# Minibinder substitutions against a Chryseobacterium T9SS protein

The target is a T9SS C-terminal target domain-containing protein from Chryseobacterium.

Target sequence: MKKLFLLAAAFISFSLSAQSLPPVYIQNYTPNYVEFTLNKSNLGNVGGGCTPTLESRDATNNLLKLGFTNNPSISIDANYDGNVNNTFALNTAVPTTPQVGRWIVNANYAAPFTAPSGVLTTFSTATTWTGTKFGIKDQSGVNTGGYYYLGQICGSSTVISDLTGNVIPSNMSGGAFFTAGGATWIVIY

Starting binder: EFTLDDFERKFLNSPDFYRFGRRNPRLYHIFFSIMRRALSLGFSEEQMEELSEALLDIFDKHLRR

Modelled complex:
Amino acid sequence: MKKLFLLAAAFISFSLSAQSLPPVYIQNYTPNYVEFTLNKSNLGNVGGGCTPTLESRDATNNLLKLGFTNNPSISIDANYDGNVNNTFALNTAVPTTPQVGRWIVNANYAAPFTAPSGVLTTFSTATTWTGTKFGIKDQSGVNTGGYYYLGQICGSSTVISDLTGNVIPSNMSGGAFFTAGGATWIVIY
Amino acid sequence: EFTLDDFERKFLNSPDFYRFGRRNPRLYHIFFSIMRRALSLGFSEEQMEELSEALLDIFDKHLRR
């Protein structure tokens, strides 16, 4: 009885946490920090405001922060599984990935998810990577512009795929949001 | 196994890509850095072609200046 129960419990836990979903890749080619959120939503549920919505924070309730290199031909990368349960742990394959500490569901900022759960599995499968809000901090930690959005907008057929029409700081050249190879890509350059 | 060298040889016969590399060497290097990363993530030749088309479409806006 105990041995079978432990095997079943281990199997259930593994299935809930380890299931992979289409990922998002983020690449920083600038010599600056990228502070960002990642958004998942259900774009098919326009009448419900595209809920469920998921929004990321680090463990101290700050924006995620992706590092930089001074070599313009090299990016610092972050890779996130579309199953957001897998974003709380260090990504050993891409260790520059900032760990998510909080997933805010349906704008409930008072009660974020801080650990893997079956509920986050359900929300992960019901949503797609829809966008990012990000800003640039220079190497002195100074925000050198506003915040920008790349991605899809609930109820709109338009995808904001680049920063055309934005006033951007002199220490970056642009941004891109697109899908390819079963993944979502965000490139800041 | 499809390599970045295989991909580069396929693309170096393209006049548009040659002009891209001459007009914006930084974006050229970023393009191939992304493609190299995609190979390390296990992208197939078909996925690499899809990725390259998406990237070139976005970067083309910088080449029209």
């Amino acid at each position: 009885m105990k041995k079978l129960f432990l095997l079943a419990a281990a199997f259930i836990s593994f299935s809930l946490s380890a299931q992979s979903l289409p990922p998002v890749y983020i690449q920083n080619y600038t010599p600056n920090y990228v502070e960002f959120t990642l958004n998942k939503s259900n774009l098919g549920n326009v009448g419900g405001g595209c809920t469920p919505t998921l929004e990321s924070r680090d463990a101290t309730n700050n924006l995620l922060k992706l590092g930089f290199t001074n070599n313009p031909s090299i990016s610092i990368d972050a890779n996130y599984d579309g199953n957001v349960n897998n974003t709380f742990a260090l990504n050993t394959a891409v260790p520059t990935t900032p760990q998510v500490g909080r997933w805010i569901v349906n704008a409930n900022y008072a009660a974020p998810f801080t650990a893997p759960s079956g509920v986050l599995t359900t929300f992960s499968t019901a949503t797609t990577w829809t966008g990012t809000k990000f800003g640039i901090k220079d190497q002195s930690g100074v925000n050198t512009g506003g915040y920008y959005y790349l991605g899809q907008i609930c109820g709109s057929s338009t995808v904001i795929s680049d920063l055309t029409g934005n006033v951007i700081p002199s220490n970056m050249s642009g941004g891109a949001f697109f899908t390819a190879g079963g993944a979502t890509w965000i490139v800041i350059y | 196994e499809f390599t970045l060298d295989d991909f580069e040889r396929k693309f170096l016969n393209s006049p548009d890509f040659y002009r891209f590399g001459r007009r914006n060497p930084r974006l050229y290097h970023i393009f191939f850095s992304i493609m190299r990363r995609a190979l390390s993530l296990g992208f197939s030749e078909e996925q690499m072609e899809e990725l390259s088309e998406a990237l070139l479409d976005i970067f083309d806006k910088h080449l029209r200046r």

Nothing here is measured in a lab: the structures are computed, and each effect is judged by how a prediction model scores the interface.

## The face around Y25, Y29 and W185

Trial 1 changes the binder's L to V at position 41, Q to L at 47, E to K at 50 and H to Y at 62. L41 rests on the target's Y25, Q47 and E50 hydrogen-bond to its G181 backbone, and H62 to its Y189. The variant ranks worse and has no reliable docked position. Losing polar partners for G181 may contribute, but the four effects cannot be separated.

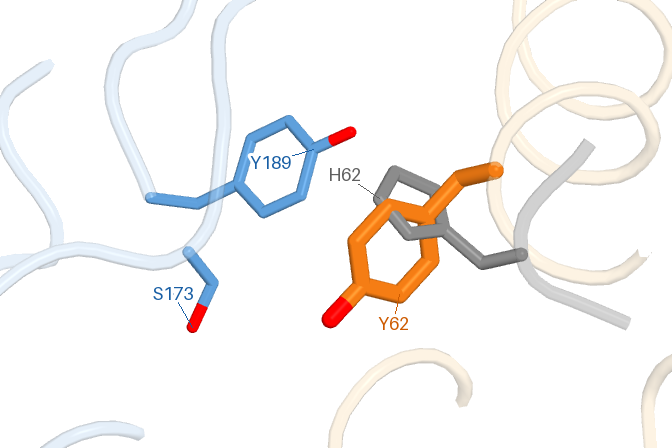
H to Y at 62 near the target's S173 and Y189, with the old side chain gray, the new one orange and target residues blue. Only one of the repeated predictions is pictured each time, with dashes for its possible hydrogen bonds; the text follows the consensus of the predictions, so the two can differ.

Trial 2, again from the start, substitutes I to Y at position 34, L to V at 51 and A to T at 54. On the target, I34 touches Y29, W185 and V187, L51 touches F178, A180 and W185, and A54 touches F178. The result is a predicted loss, with uncertain placement. Valine and threonine, branched near the backbone, may suit helix 4 poorly.

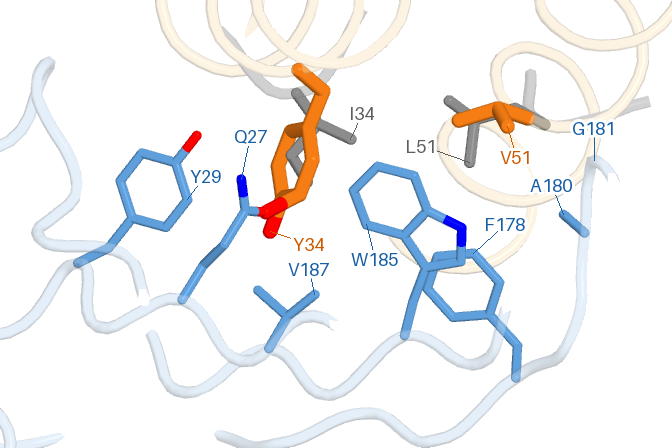
I to Y at 34 and L to V at 51, with the target's Y29, F178 and W185.

Trial 3 makes two substitutions in helix 3: H to N at position 29 and R to Y at 37. H29 grazes the target's S73, while R37 forms a salt bridge with its D77. The pair is far superior by the score and becomes the current lead. N29 hydrogen-bonds to S73, Y37 lies against D77 and the target's W185, and the binder's R26 gains contact with the target's P72. Aromatic packing and a new hydrogen bond plausibly outweigh the salt bridge, though neither substitution is tested alone.

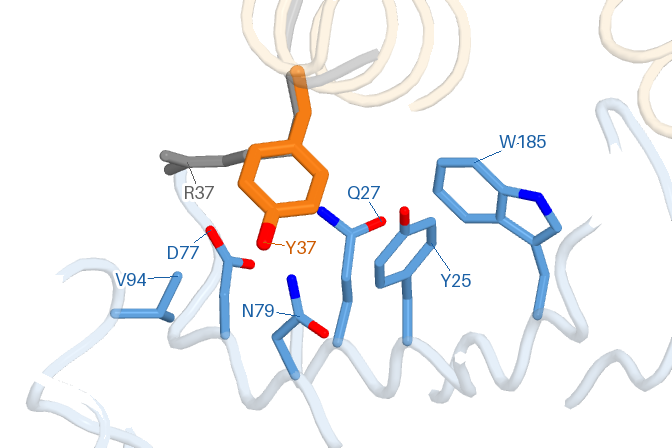
R to Y at 37 beside the target's D77 and W185.

Trial 4 introduces S to H at position 33, I to T at 34, F to Y at 43 and A to Q at 54. S33 hydrogen-bonds to the target's Y29, and I34 packs there too. Loop residue F43 touches the target's Y25, G181 and W185, and A54 meets its F178. The set is expected to enhance affinity, and all four are carried forward.

H33 keeps the bond to Y29 and reaches the target's S73, I74 and S75. T34 hydrogen-bonds to the target's Q27 and Y29, Y43 bonds to its W185 and A180 backbone, and Q54 stays on F178. The two new hydroxyls may satisfy polar atoms that the purely hydrophobic side chains could not.

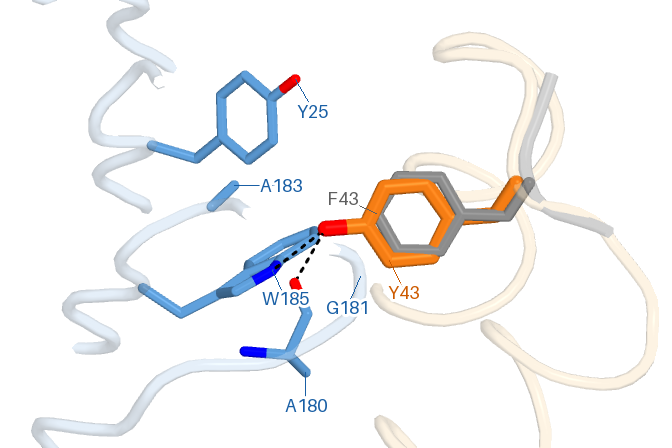
F to Y at 43 among the target's Y25, A180, G181 and W185.

## The patch around D162 and Y189

Trial 5 alters helix 4 with E to Q at position 49, I to D at 58 and K to R at 61. E49 has no lasting contact, I58 packs against the target's A176 and F178, and K61 pairs with its D162. This is computed to be favorable, and all three join the current lead.

Q49 remains off the interface. D58 hydrogen-bonds to the target's Y189, despite sitting near the like-charged D162. R61 keeps the salt bridge and adds a bond to the target's S161, and its positive charge may ease the repulsion between the aspartates.

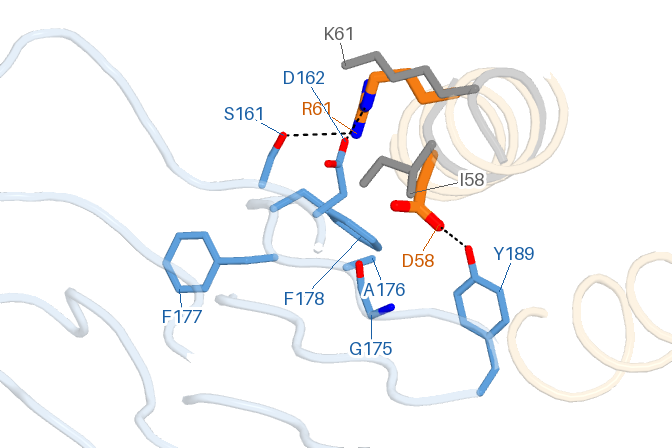
I to D at 58 and K to R at 61, with the target's S161, D162, A176 and Y189.

Trial 6 tests I to Y at position 30, L to M at 51 and H to Y at 62. I30 lies against the target's Y29 and Y189, L51 against its F178, A180 and W185, and H62 against its S173 and Y189. A large predicted loss follows, so the current lead stays. The new residues keep those partners, and binder Q54 gains a bond to the target's T179 backbone. However, binder R26 loses its Y29 bond and P72 packing, and binder N29 its bond to the target's S73. Extra bulk at 30 may displace these neighbors.

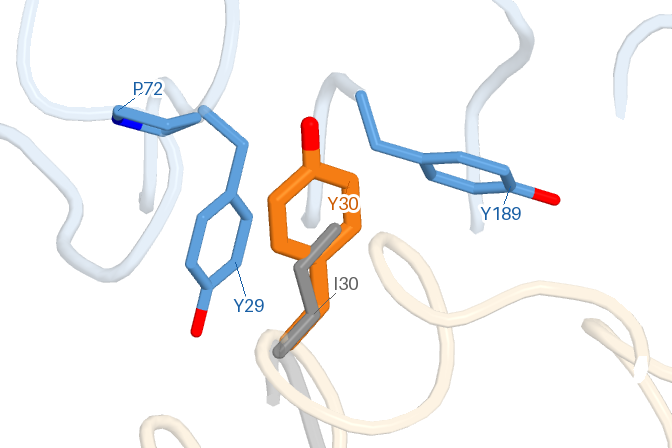
I to Y at 30 near the target's Y29, P72 and Y189.

## The P72 loop and the F178 strand

Trial 7 combines R to N at position 26, Y to F at 43, L to Q at 51 and L to F at 55. R26 hydrogen-bonds to the target's Y29, P72 and S173, Y43 bonds to its A180 and W185, and both leucines pack on its F178. The variant ranks far worse and cannot be placed with confidence. Likely costs include asparagine's short reach, the missing hydroxyl at 43 and a polar amide in a hydrophobic site.

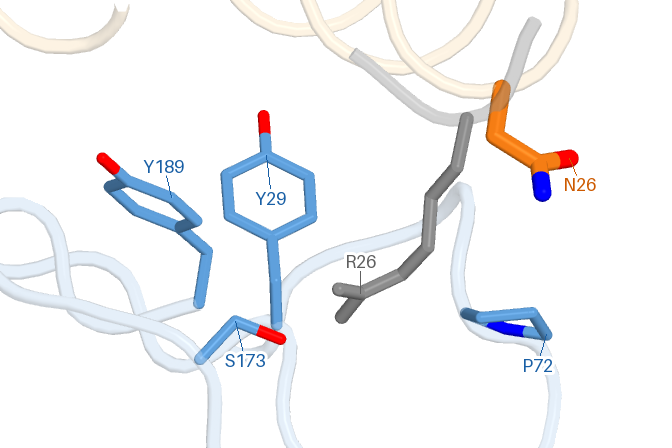
R to N at 26, overlaid on the earlier design's pose, with the target's Y29, P72, S173 and Y189.

Trial 8 pairs G to K at position 21, a helix 2 site with no steady target contact, with L to A at 55, where leucine touches the target's F178. This is expected to reduce affinity sharply. Neither new residue holds a contact, and although small contacts appear elsewhere, binder R26 loses its bonds to the target's Y29 backbone and S173. Alanine probably leaves a gap, while replacing glycine might shift the helices.

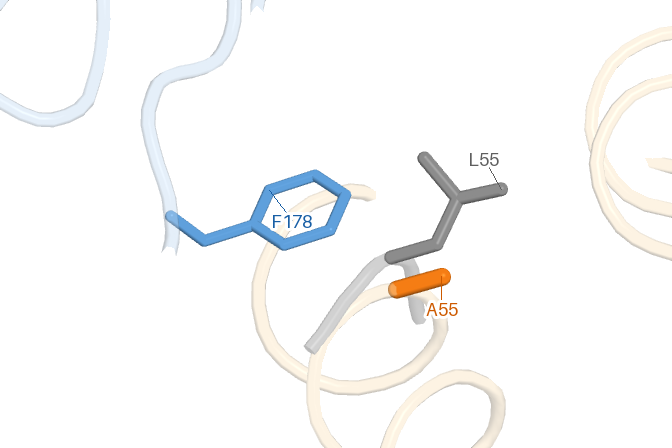
L to A at 55 opposite the target's F178.

Trial 9 substitutes R to M at position 26, F to W at 59 and R to M at 65. Besides R26's hydrogen bonds, this involves F59's packing on the target's Y189 and R65's on its T164. The design is inferior by the score. M26 only brushes the target's S173, W59 loses Y189, and M65 stays on T164. Methionine is long but cannot donate arginine's hydrogen bonds, a plausible part of the cost.

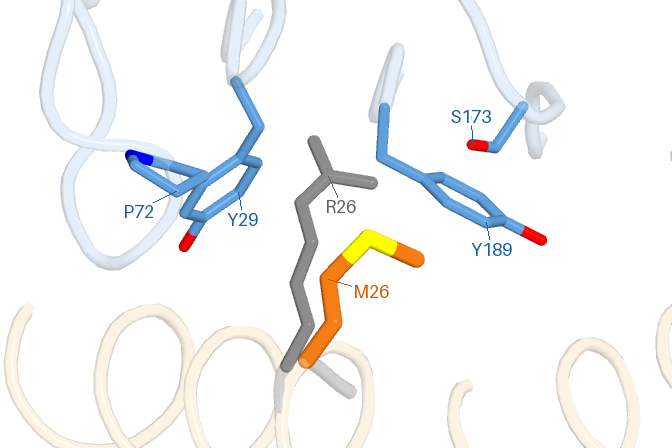
R to M at 26 with the target's Y29, P72 and S173.

## The rim at G181 and T164

Trial 10 makes Q to A at position 47, E to D at 53 and R to Q at 65. Q47 bonds to the target's G181 backbone, E53 has no steady partner, and R65 touches the target's T164. The variant ranks about level with the current lead and is not adopted. A47 and Q65 make only faint contact, and D53 makes no steady one, suggesting that these peripheral positions contribute little.

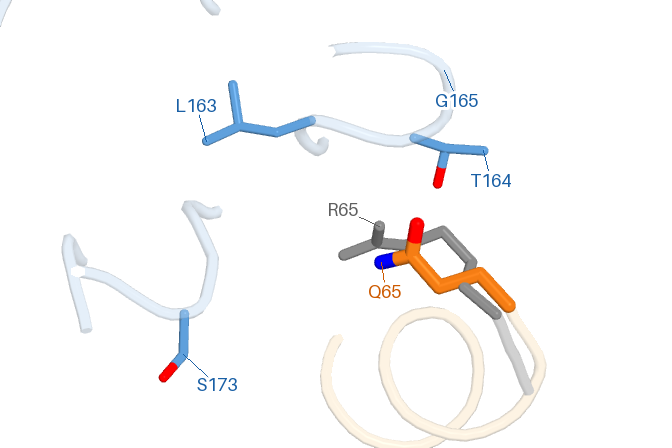
R to Q at 65 near the target's T164.

Trial 11 changes H to Q at position 33, Y to L at 43, E to Y at 50 and R to S at 61. On the target, H33 bonds to S75, Y43 to A180 and W185, E50 to G181, and R61 to S161 and D162. The combination is computed to be strongly unfavorable, with no dependable pose. It probably disturbs polar contacts across the whole face, and serine cannot offset the binder's charged D58.

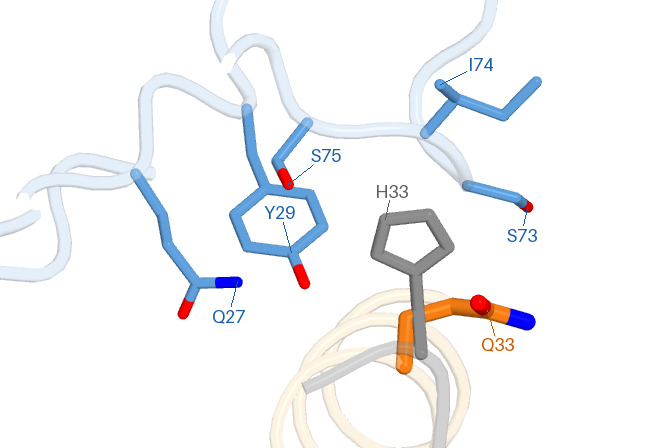
H to Q at 33 beside the target's Y29, S73, I74 and S75.

## The surface from F178 to Y189

Trial 12 introduces L to F at position 27, E to D at 50, L to Y at 55 and D to E at 58. L27 packs on the target's Y189 and D58 bonds to it, while E50 bonds to the target's G181 and L55 touches its F178. The predicted loss is large, and the docking is uncertain. The rings may crowd the interface, and swapping the acids preserves charge but changes their reach.

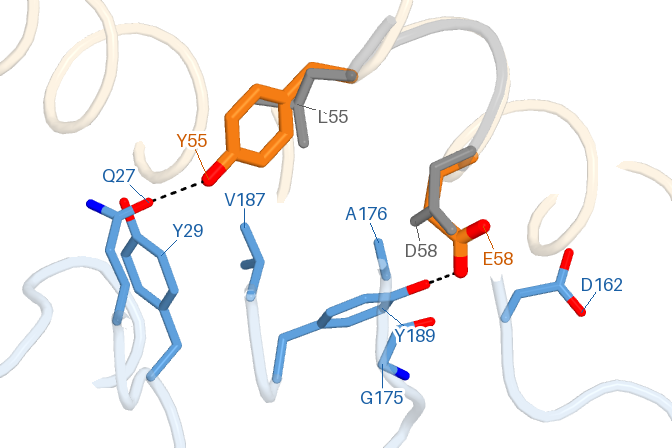
D to E at 58 and L to Y at 55, with the target's D162, A176, V187 and Y189.

Trial 13 tests D to V at position 58 and L to K at 63. D58 touches the target's A176 and bonds to its Y189, whereas L63 has no regular contact. The pair ranks worse. V58 keeps A176 and removes the repulsion with the target's D162, but gives up the hydrogen bond. That bond may be worth more than the repulsion costs, although K63, still off the interface, could also matter.

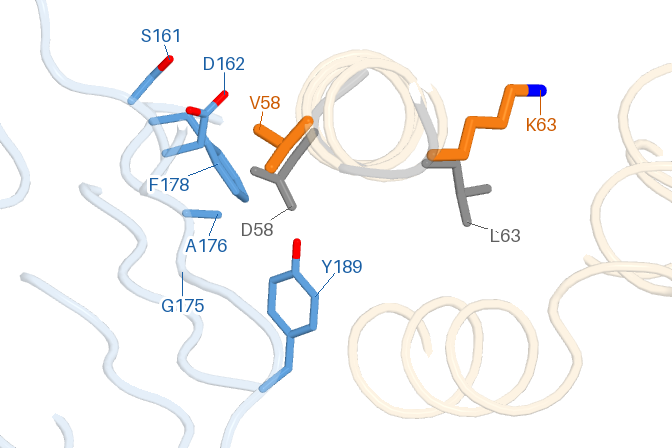
D to V at 58 and L to K at 63, with the target's D162, A176 and Y189.

Trial 14 substitutes I to M at position 30, L to F at 55 and R to Q at 65. The old residues touch the target's Y29 and Y189, F178, and T164, respectively. A reduction in affinity is expected. M30 keeps its partners, F55 adds the target's V187, and Q65 bonds to T164. Yet binder R26 loses its bond to the target's Y29 backbone, as in trial 6, hinting that isoleucine at 30 helps position it.

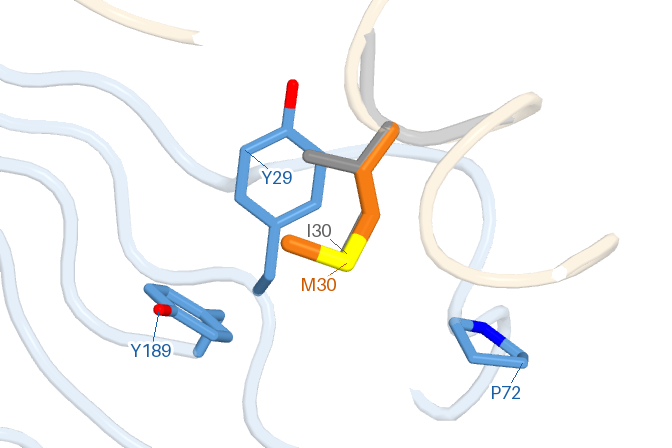
I to M at 30 against the target's Y29, P72 and Y189.

Trial 15 makes I to L at position 30, E to T at 50 and F to Y at 59. I30 and F59 both touch the target's Y189, and E50 bonds to its G181. The variant is far inferior by the score and finds no trustworthy pose, so contacts cannot explain the result. Threonine may be too short to reach G181.

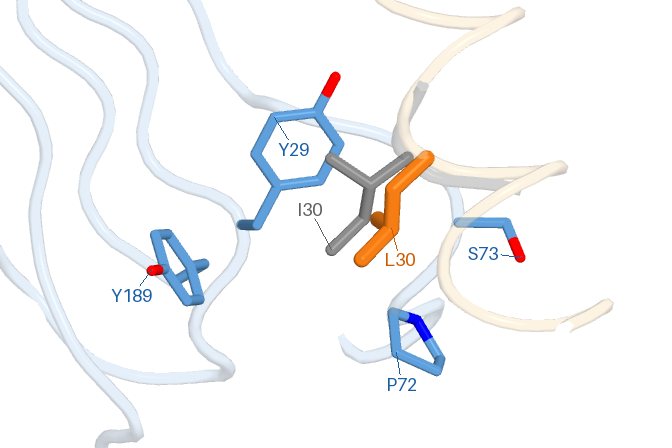
I to L at 30 with the target's Y29, P72, S73 and Y189.

## Around W185 and A180

Trial 16 changes Y to H at position 37, L to F at 41 and E to M at 50. Y37 covers the target's D77 and W185, L41 its Y25 and W185, and E50 lies on its A180 while bonding to G181. This ranks much worse, again without a reliable placement. Reshaping two residues on W185 may spoil the fit, and methionine cannot replace glutamate's hydrogen bond.

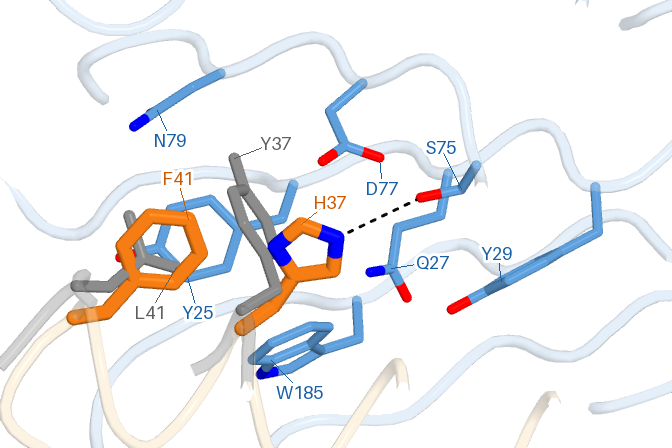
Y to H at 37 and L to F at 41, with the target's Y25, D77 and W185.

Trial 17 combines L to M at position 51, Q to L at 54, L to W at 55 and F to Y at 59. The first three touch the target's F178, and F59 touches its Y189. The outcome is a large predicted loss. F178 stays covered, but Y59 loses Y189, and the binder's N29, I30 and H33 lose contacts with the target's S73, Y29 and I74, respectively. Added bulk on helix 4 may shift helix 3.

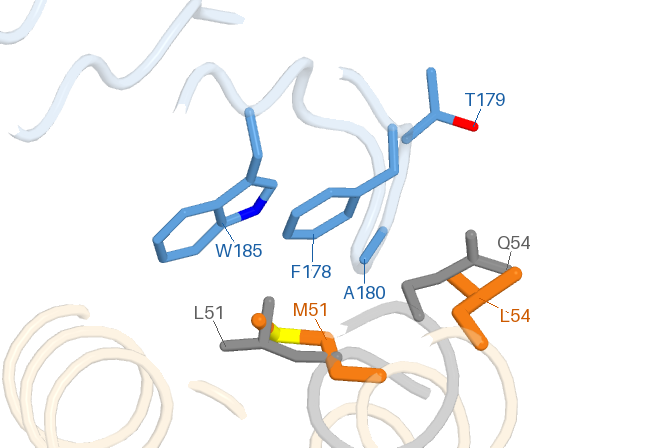
L to M at 51 and Q to L at 54, with the target's F178, A180 and W185.

## What the predictions favor

The best design is that of trial 5, carrying the substitutions of trials 3, 4 and 5. It ranks far better than the start, and its interface is predicted with confidence.

Final binder: EFTLDDFERKFLNSPDFYRFGRRNPRLYNIFFHTMRYALSLGYSEEQMQELSEQLLDDFDRHLRR

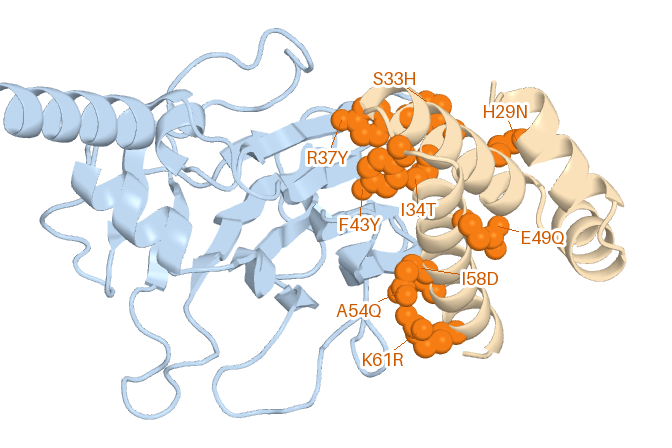
The whole final complex, with the target pale blue, the binder pale orange and side chains that differ from the start as orange spheres.

Because substitutions come in groups, preferences at single positions are inferences. Against the target's aromatic Y25, Y29, F178, W185 and Y189, the predictions favor closely fitted hydrophobic binder residues: L27, I30, L41, L51, L55 and F59. Tyrosines at 37 and 43 add rings beside W185, with a hydrogen-bonding hydroxyl at 43.

Around that core, they favor polar side chains of the right reach. On binder helix 3, R26, N29, H33 and T34 engage the target's Q27, Y29 and P72 to S75 loop. On helix 4, E50 bonds to the target's G181, D58 to its Y189, and R61 to its S161 and D162. Binder positions 47, 53 and 65 appear tolerant.

The predictions argue against enlarging or shrinking the core side chains, and against replacing R26 or E50, since every variant that does so ranks worse. Even an added contact is a poor trade if helix 3 loses its hydrogen bonds to the target.